# Nanobody substitutions against a Dabb family protein

The target, a Dabb family protein from Actinomycetes: MSIRHIVLFKFRSGVTWADPRVAEAARMSKSHGQHIDEIQEWWAGPDVYRRDNSYDFAVMGLFADHDALSRYQAHPHHQKGTVLWRELATWIVLDLDEERARQETS

The starting nanobody, numbered sequentially along its chain: QVQLQESGGGLVQAGGSLRLSCAGSGRISSNSFVAWFRQAPGKEREFVSSIDLKRGKTVYRDSVKGRFTIARDNAANAVYLQMNSLKPEDTAVYYCAAFDFDTLDLYWGQGTQVTVSS

In silico complex, binder last:
């Protein structure tokens, strides 16, 4: 069962895109796709519309199975990202069964 | 590479007005977050105002709300801060910053002095 891993980040009070730690954290997270072999697909970036109820940043990854996702989560490069974000944001996670969730468009 | 330069600072009497400008050596992307900060001697740098250029959404520090206006000057490729009804407590060095949502780059200016005499 391939896993689509989705994480949405919301900045803590007083944190904005003008904070250099945010720029560093965002770049670190974006770079995971080039440093972590378990990642099959990787998407990372800020929200496009930035509405009052929007989250601020997201990552999305594809993993071959639960074990691959677990190795990613324990990976030192991922841990560097977590350390950077911990002081800047909270986040929520959603993991999908990629094959069951996928639909063809017609 | 974008480099930011603030201008428009100076000495003004209380109740007066100044307009600060933040301009880039290159284009400031229309998909940017631009913010003004200020720092008085012996104090920490504090947020003043911001604009999301794509959305047009503005935010103001409470103490400047109704007195200061941030807006884009499309013709000059700049963001300005119109400061009205100035008070001595507005005295500070004012800095602009711009974050580019496409490149994830953050740029800062070197600052411009604003001095409000009583």
């Amino acid at each position: 069962m391939s896993i689509r891993h989705i994480v949405l980040f919301k900045f803590r009070s007083g944190v904005t895109w003008a904070d250099p730690r945010v720029a560093e954290a965002a770049r670190m997270s974006k770079s995971h796709g080039q440093h972590i072999d378990e990642i099959q697909e990787w998407w990372a970036g800020p929200d496009v519309y930035r509405r009052d109820n929007s989250y601020d940043f997201a990552v999305m990854g594809l993993f071959a199975d639960h074990d691959a996702l677990s190795r990613y989560q324990a990976h030192p490069h991922h841990q560097k990202g977590t350390v950077l974000w911990r002081e800047l944001a909270t986040w929520i996670v959603l993991d999908l069964d990629e094959e069951r969730a996928r639909q063809e468009t017609s | 590479q974008v480099q930011l330069q603030e201008s428009g600072g100076g000495l003004v009497q209380a109740g007066g007005s100044l307009r600060l400008s933040c301009a880039g050596s290159g284009r400031i992307s229309s998909n940017s977050f631009v913010a003004w900060f200020r720092q008085a001697p012996g104090k920490e740098r504090e947020f003043v105002s911001s604009i999301d250029l794509k959305r047009g959404k503005t935010v103001y520090r409470d103490s400047v709300k109704g007195r200061f206006t941030i807006a884009r000057d499309n013709a000059a490729n700049a963001v300005y801060l119109q400061m009205n009804s100035l008070k001595p407590e507005d005295t500070a060095v004012y800095y602009c910053a711009a974050f580019d949502f496409d490149t994830l780059d953050l740029y800062w200016g070197q600052g411009t002095q604003v001095t409000v005499s009583s």

All structures and binding effects described here are computed predictions, however plausible, and none has been measured.

## R55F

How does phenylalanine compare with arginine at binder position 55, in CDR2?

The mutant outperforms the start in silico and becomes the best design so far. R55 hydrogen-bonds to the backbone of target Y49 and R50, whereas F55 lies against target V48, Y49 and R50. A neutral ring probably suits this arginine-rich loop better than another positive charge.

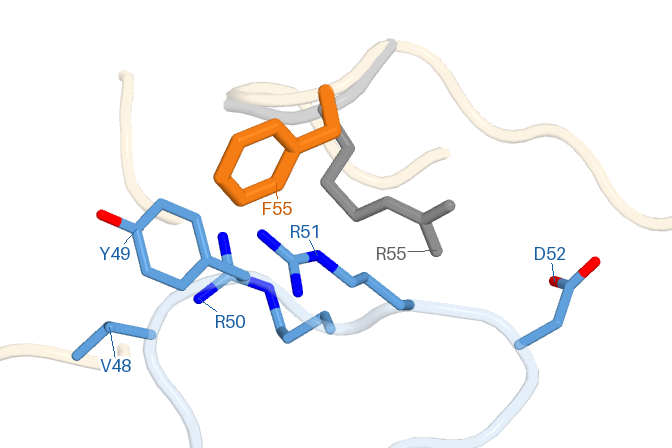
R55F beside target V48, Y49, R50, R51 and D52, with the old side chain gray, the new one orange and target residues blue. Dashes in these pictures mark polar contacts in a single prediction; some don't hold up in repeat predictions, and the text doesn't count them.

## F55Q + L104Y

What happens with glutamine at 55 and tyrosine at 104, in CDR3?

The calculation strongly disfavors the pair. Q55 gains a hydrogen bond to the target's V48 backbone but loses touch with R50, as does binder N31. Y104 trades target P46 for A26, K30 and F57. Neither substitution can be blamed individually.

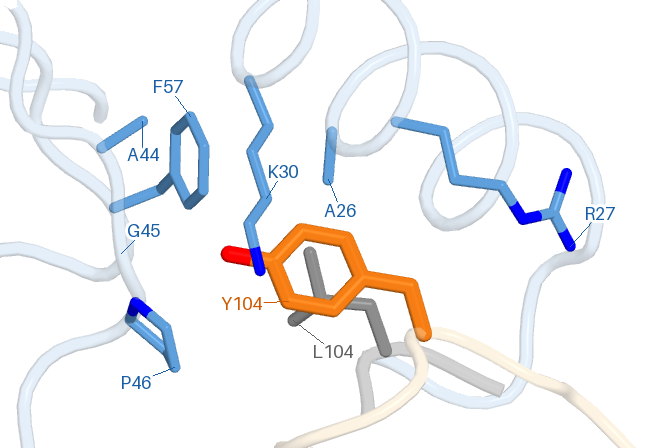
L104Y among target A26, R27, K30, P46 and F57.

## N31F + F99L

How do phenylalanine at 31, in CDR1, and leucine at 99, in CDR3, fare together?

This mutant is predicted to bind far worse. In the best design so far, N31 hydrogen-bonds to target R50 and F99 rests on target W17. The mutant yields no reliable model of the complex, so its contacts cannot explain the drop.

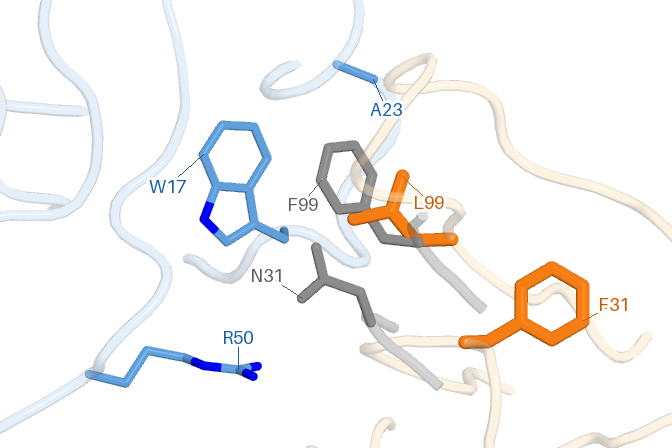
N31F + F99L with target W17, A23 and R50.

## F33Y + L104W

What follows from tyrosine at 33, in CDR1, and tryptophan at 104?

The calculation favors this pair, and both are carried forward. Y33 keeps target T16 and W17 but releases A18. Like leucine, W104 touches target P46 and bonds to R27 through its backbone, but it also spreads over helix residues A26, R27 and K30 and strand residues A44, G45 and F57.

Nearby, binder T103 gains a backbone hydrogen bond and D105 a salt bridge to target R27, while binder W108 reaches target A18. The broad indole plausibly helps, although this mutant alone cannot divide the credit.

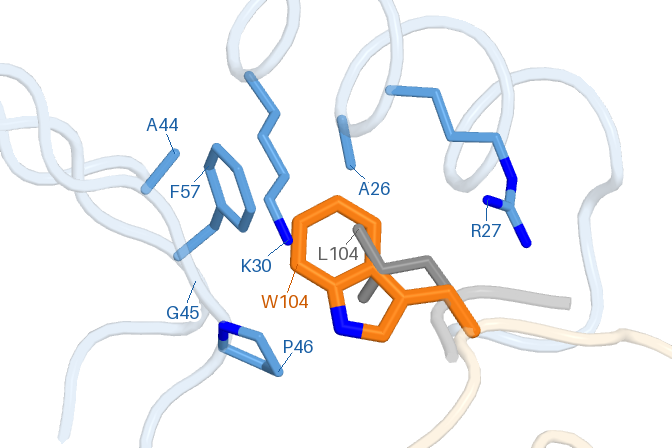
L104W among target A26, R27, K30, A44, G45, P46 and F57.

## W104Y

How does tyrosine compare with tryptophan at 104?

It underperforms in silico. Y104 keeps most of tryptophan's contacts but misses target A44 and G45. This single substitution suggests that the larger ring's reach onto the strand matters.

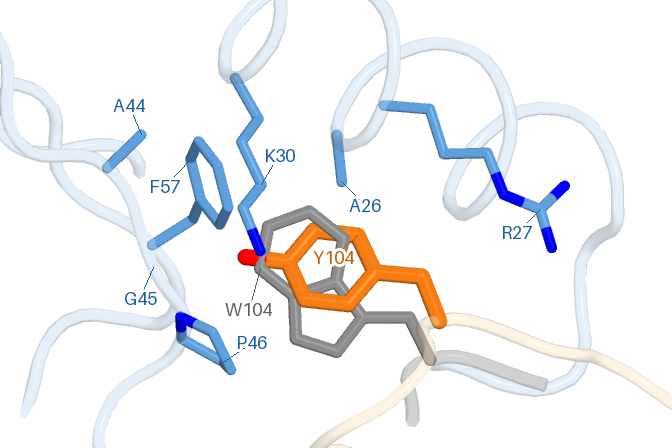
W104Y with target A26, R27, K30, A44, G45 and F57.

## L106Y

What does tyrosine do at 106, in CDR3?

Predicted binding is worse. Y106 retains leucine's contacts with target A18 and P20 and adds a hydrogen bond to the A18 backbone, but binder W108 loses A18. The bulkier ring may crowd its neighbor, offsetting the new bond.

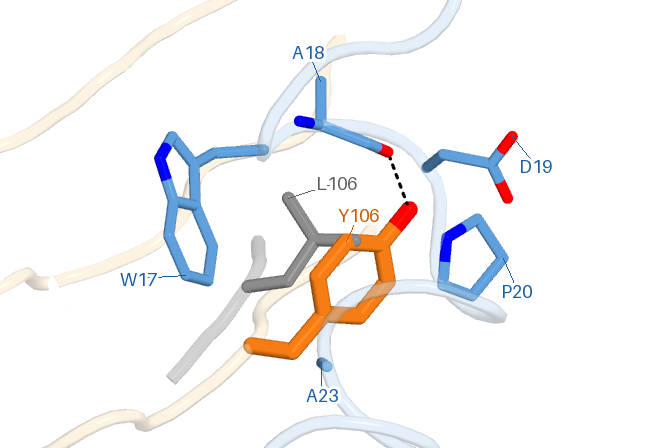
L106Y beside target A18, P20 and A23.

## N31V + F55R

How does the design respond to valine at 31 with arginine at 55?

The mutant underperforms by a wide margin in silico. Both original residues touch target R50, N31 through a hydrogen bond and F55 through packing. The mutant's placement is too uncertain to show what replaces those contacts.

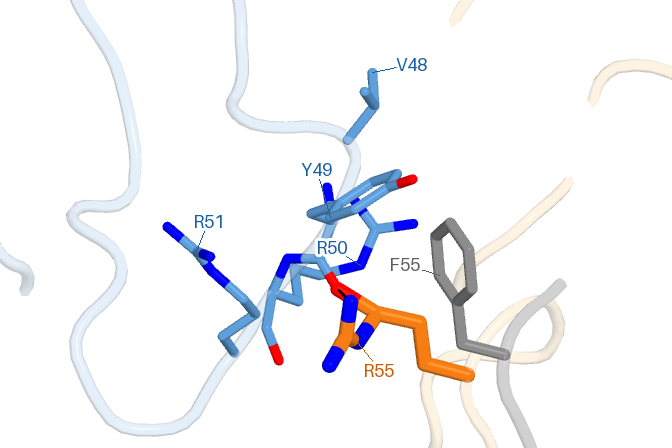
F55R beside target V48, Y49, R50 and R51.

## F99M + F101I

What comes of making these two CDR3 side chains aliphatic?

Binding is predicted to be much worse. M99 keeps target W17 and adds A23, while I101 keeps W17 and P46 but loses R50. Binder W104 also slips off target G45 and P46, and binder F55 off target V48. The rings may support the surrounding interface, though their roles are not separated here.

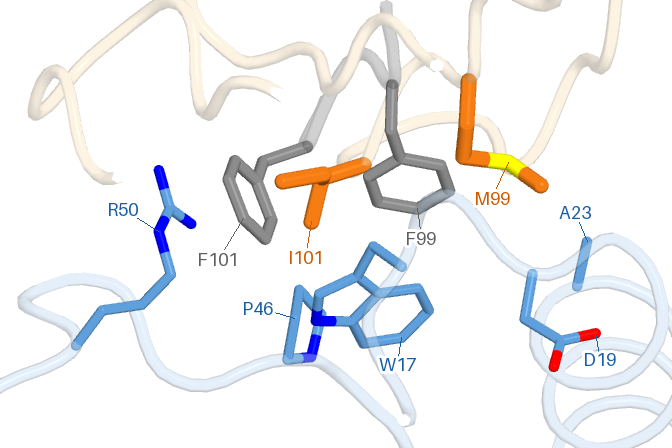
F99M + F101I with target W17, A23, P46 and R50.

## N31G

What is the effect of removing the side chain at 31?

The calculation heavily disfavors it. The hydrogen bond to target R50 disappears, and G31 makes no lasting contact with the target. Glycine's flexibility might also loosen CDR1.

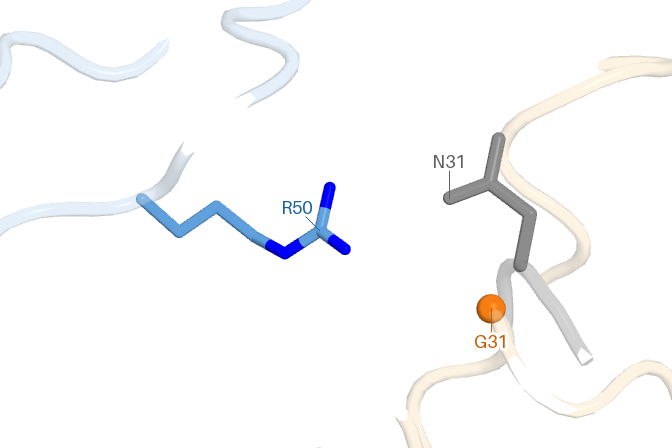
N31G near target R50.

## Y33H

How does histidine compare with tyrosine at 33?

It is predicted to bind worse. H33 keeps target T16 and W17, touches A18 and hydrogen-bonds to T16. However, binder T103 loses its bond to target R27, and binder W108 moves from target A18 to P20. Shifts elsewhere may outweigh the local gain.

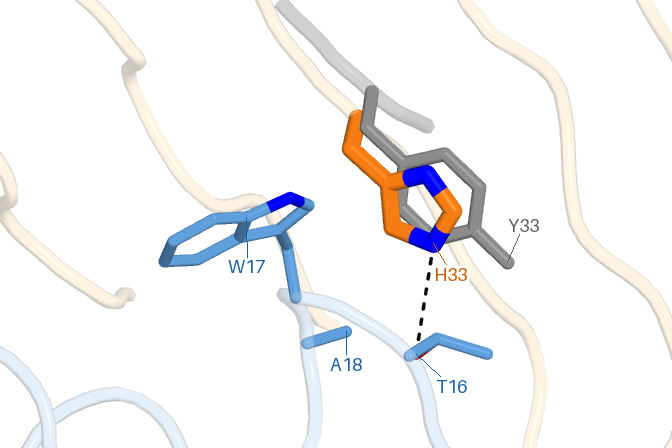
Y33H beside target T16, W17 and A18.

## F55R

What happens when arginine returns to 55 on its own?

The mutant underperforms in silico. R55 forms a salt bridge with target D52 and a hydrogen bond to the target's R50 backbone, but gives up V48 and Y49. As in the first comparison, nonpolar packing seems worth more here than these polar bonds.

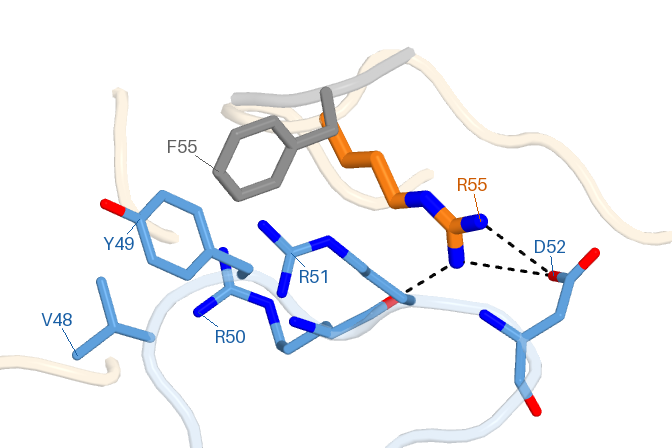
F55R with target V48, Y49, R50, R51 and D52.

## F101D

How does aspartate fare at 101?

It is strongly disfavored by the calculation, and no dependable bound arrangement emerges. F101 lies against target W17, P46 and R50. A short carboxylate would presumably be a poor partner for the tryptophan and proline, even with an arginine nearby.

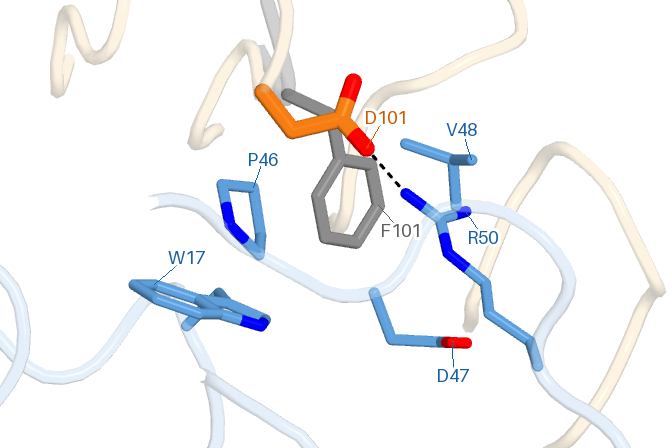
F101D near target W17, P46 and R50.

## N31K

What does lysine do at 31?

Predicted binding falls sharply. K31 loses asparagine's hydrogen bond to target R50 and finds no stable partner on the target. Repulsion from that arginine could contribute, but uncharged glycine also fares badly.

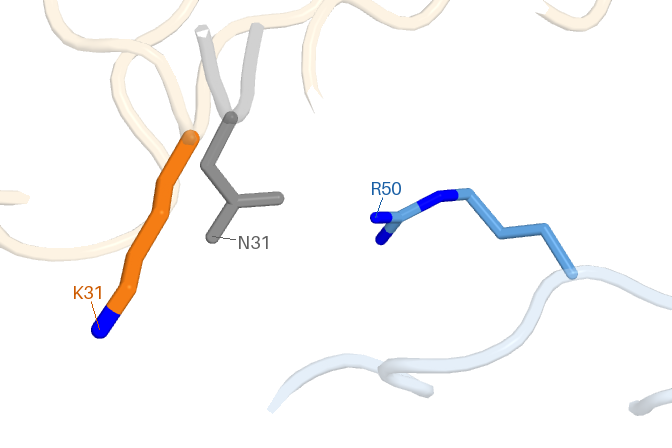
N31K near target R50.

## N31Q

And glutamine, which carries the same amide on a longer chain?

This mutant underperforms badly in silico. Q31 only grazes target R50, and binder F55 and W108 lose target V48 and A18, respectively. The amide's exact placement appears to matter.

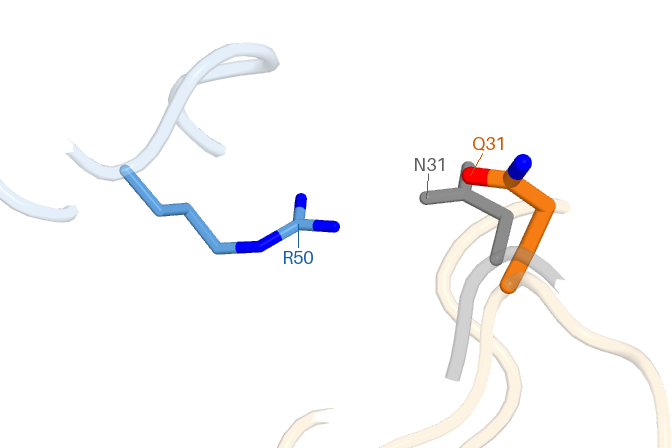
N31Q near target R50.

## N31R

How does arginine compare with asparagine at 31?

It is predicted to bind much worse. R31 gives up the hydrogen bond to target R50 and makes no persistent target contact. Since small, long, neutral and charged replacements all fall short, asparagine's particular geometry is the likeliest common factor.

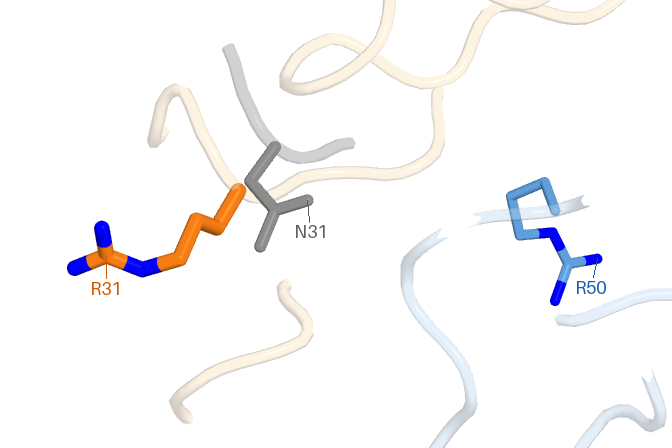
N31R near target R50.

## W104D

What follows from placing aspartate at 104?

The calculation disfavors it by a large margin. D104 forms a salt bridge with target K30 but abandons tryptophan's packing across helix and strand. Binder T103 and D105 also lose their bonds to target R27. The charge pair apparently cannot replace that broad surface.

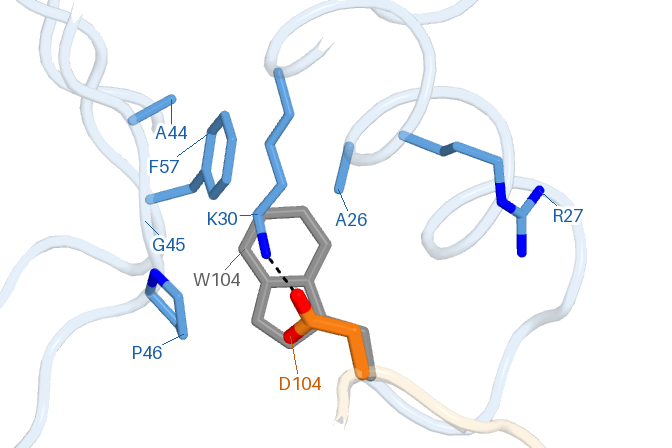
W104D with target A26, R27, K30, P46 and F57.

## F99L + W104L

How does the design do with leucine at both 99 and 104?

It substantially underperforms in silico. L99 still touches target W17. L104 contacts target W17, A26 and P46 but misses K30, A44, G45 and F57, and binder T103 and D105 release target R27. Reduced coverage at 104 is a plausible cause, though F99L may contribute.

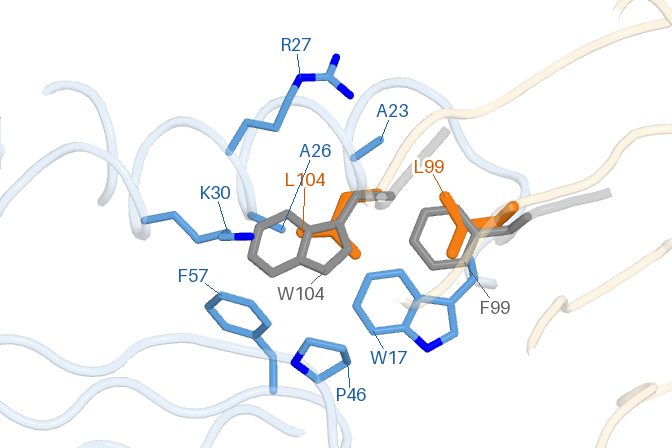
F99L + W104L with target W17, A26, R27, K30, P46 and F57.

## W104E

What about the longer acid, glutamate, at 104?

Binding is again predicted to be far worse. E104 pairs with target K30 and retains P46, but loses the rest of tryptophan's contacts. Binder F55 also leaves target V48. Both acids reach the lysine, yet this site seems to need a large nonpolar face.

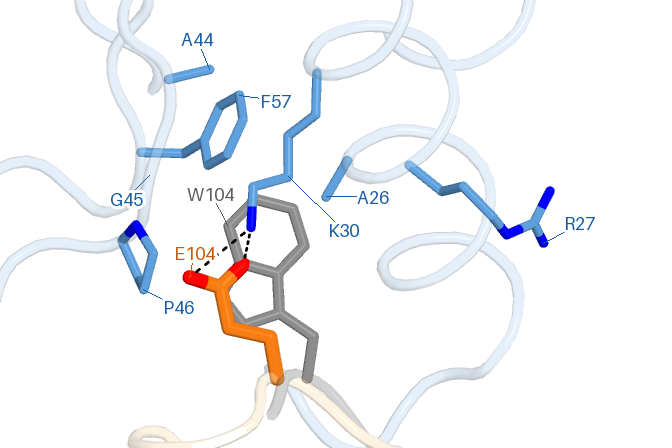
W104E with target A26, R27, K30, P46 and F57.

## D52M

What happens when the binder's D52, in CDR2, becomes methionine?

The mutant outperforms the best design so far in silico and replaces it. A salt bridge to target R50 gives way to methionine packing against target V48 and R50. Binder K54 now touches target V48, and binder K57 leaves its salt bridge with target D52 to lie against R50. Added nonpolar contact probably compensates for the lost charge pairs.

Binder F55 and N31 also lose their contacts with target R50. That hydrogen bond may therefore be only part of the reason asparagine is preferred at 31.

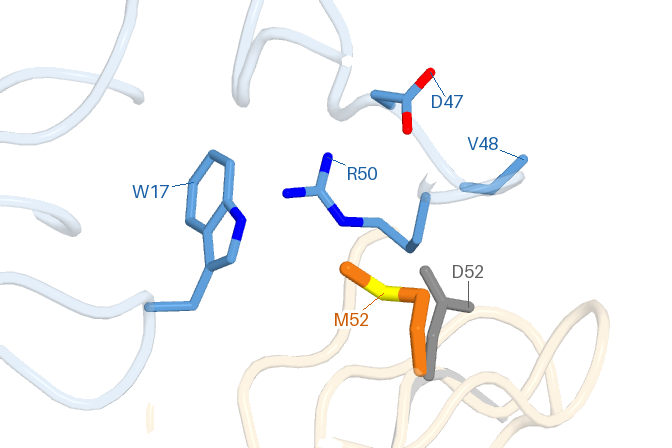
D52M with target W17, D47, V48 and R50, the old binder overlaid on the new pose.

## The resulting design

The best design overall carries F33Y + D52M + R55F + L104W. It is predicted to bind far better than the start, with a confidently modelled interface.

Its sequence: QVQLQESGGGLVQAGGSLRLSCAGSGRISSNSYVAWFRQAPGKEREFVSSIMLKFGKTVYRDSVKGRFTIARDNAANAVYLQMNSLKPEDTAVYYCAAFDFDTWDLYWGQGTQVTVSS

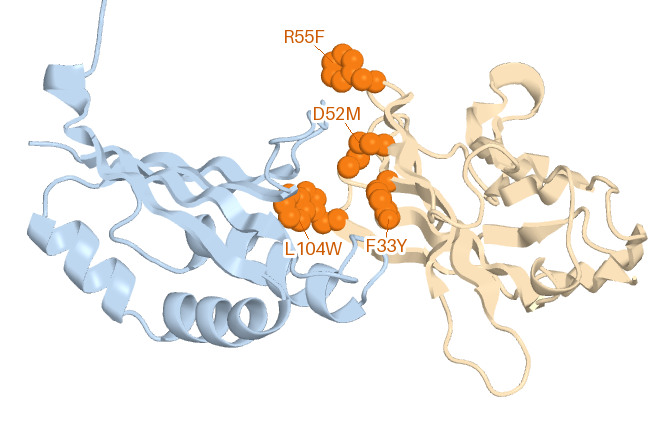
The whole final complex, with the target pale blue, the binder pale orange and side chains that differ from the start as orange spheres.

## What this target wants from a binder

The predictions favor broad nonpolar and aromatic packing. Tryptophan at binder position 104 spans the target's helix at A26, R27 and K30 and its strands at A44, G45 and F57. Tyrosine is disfavored there, and acids much more so.

Against the target's V48 to R50 loop, the calculation prefers methionine at binder position 52 and phenylalanine at 55, even at the cost of salt bridges. Around target W17, it supports keeping binder F99, F101 and Y33, although F99 is only changed alongside other residues and Y33 is never isolated against the original phenylalanine. Leucine at 106 is favored over tyrosine beside target A18 and P20.

Binder N31 is best left alone, though its role is unresolved and its replacements all precede D52M. The predictions also argue against aspartate at 101, arginine at 55 and histidine at 33, and more generally against gaining a polar bond at the expense of packing.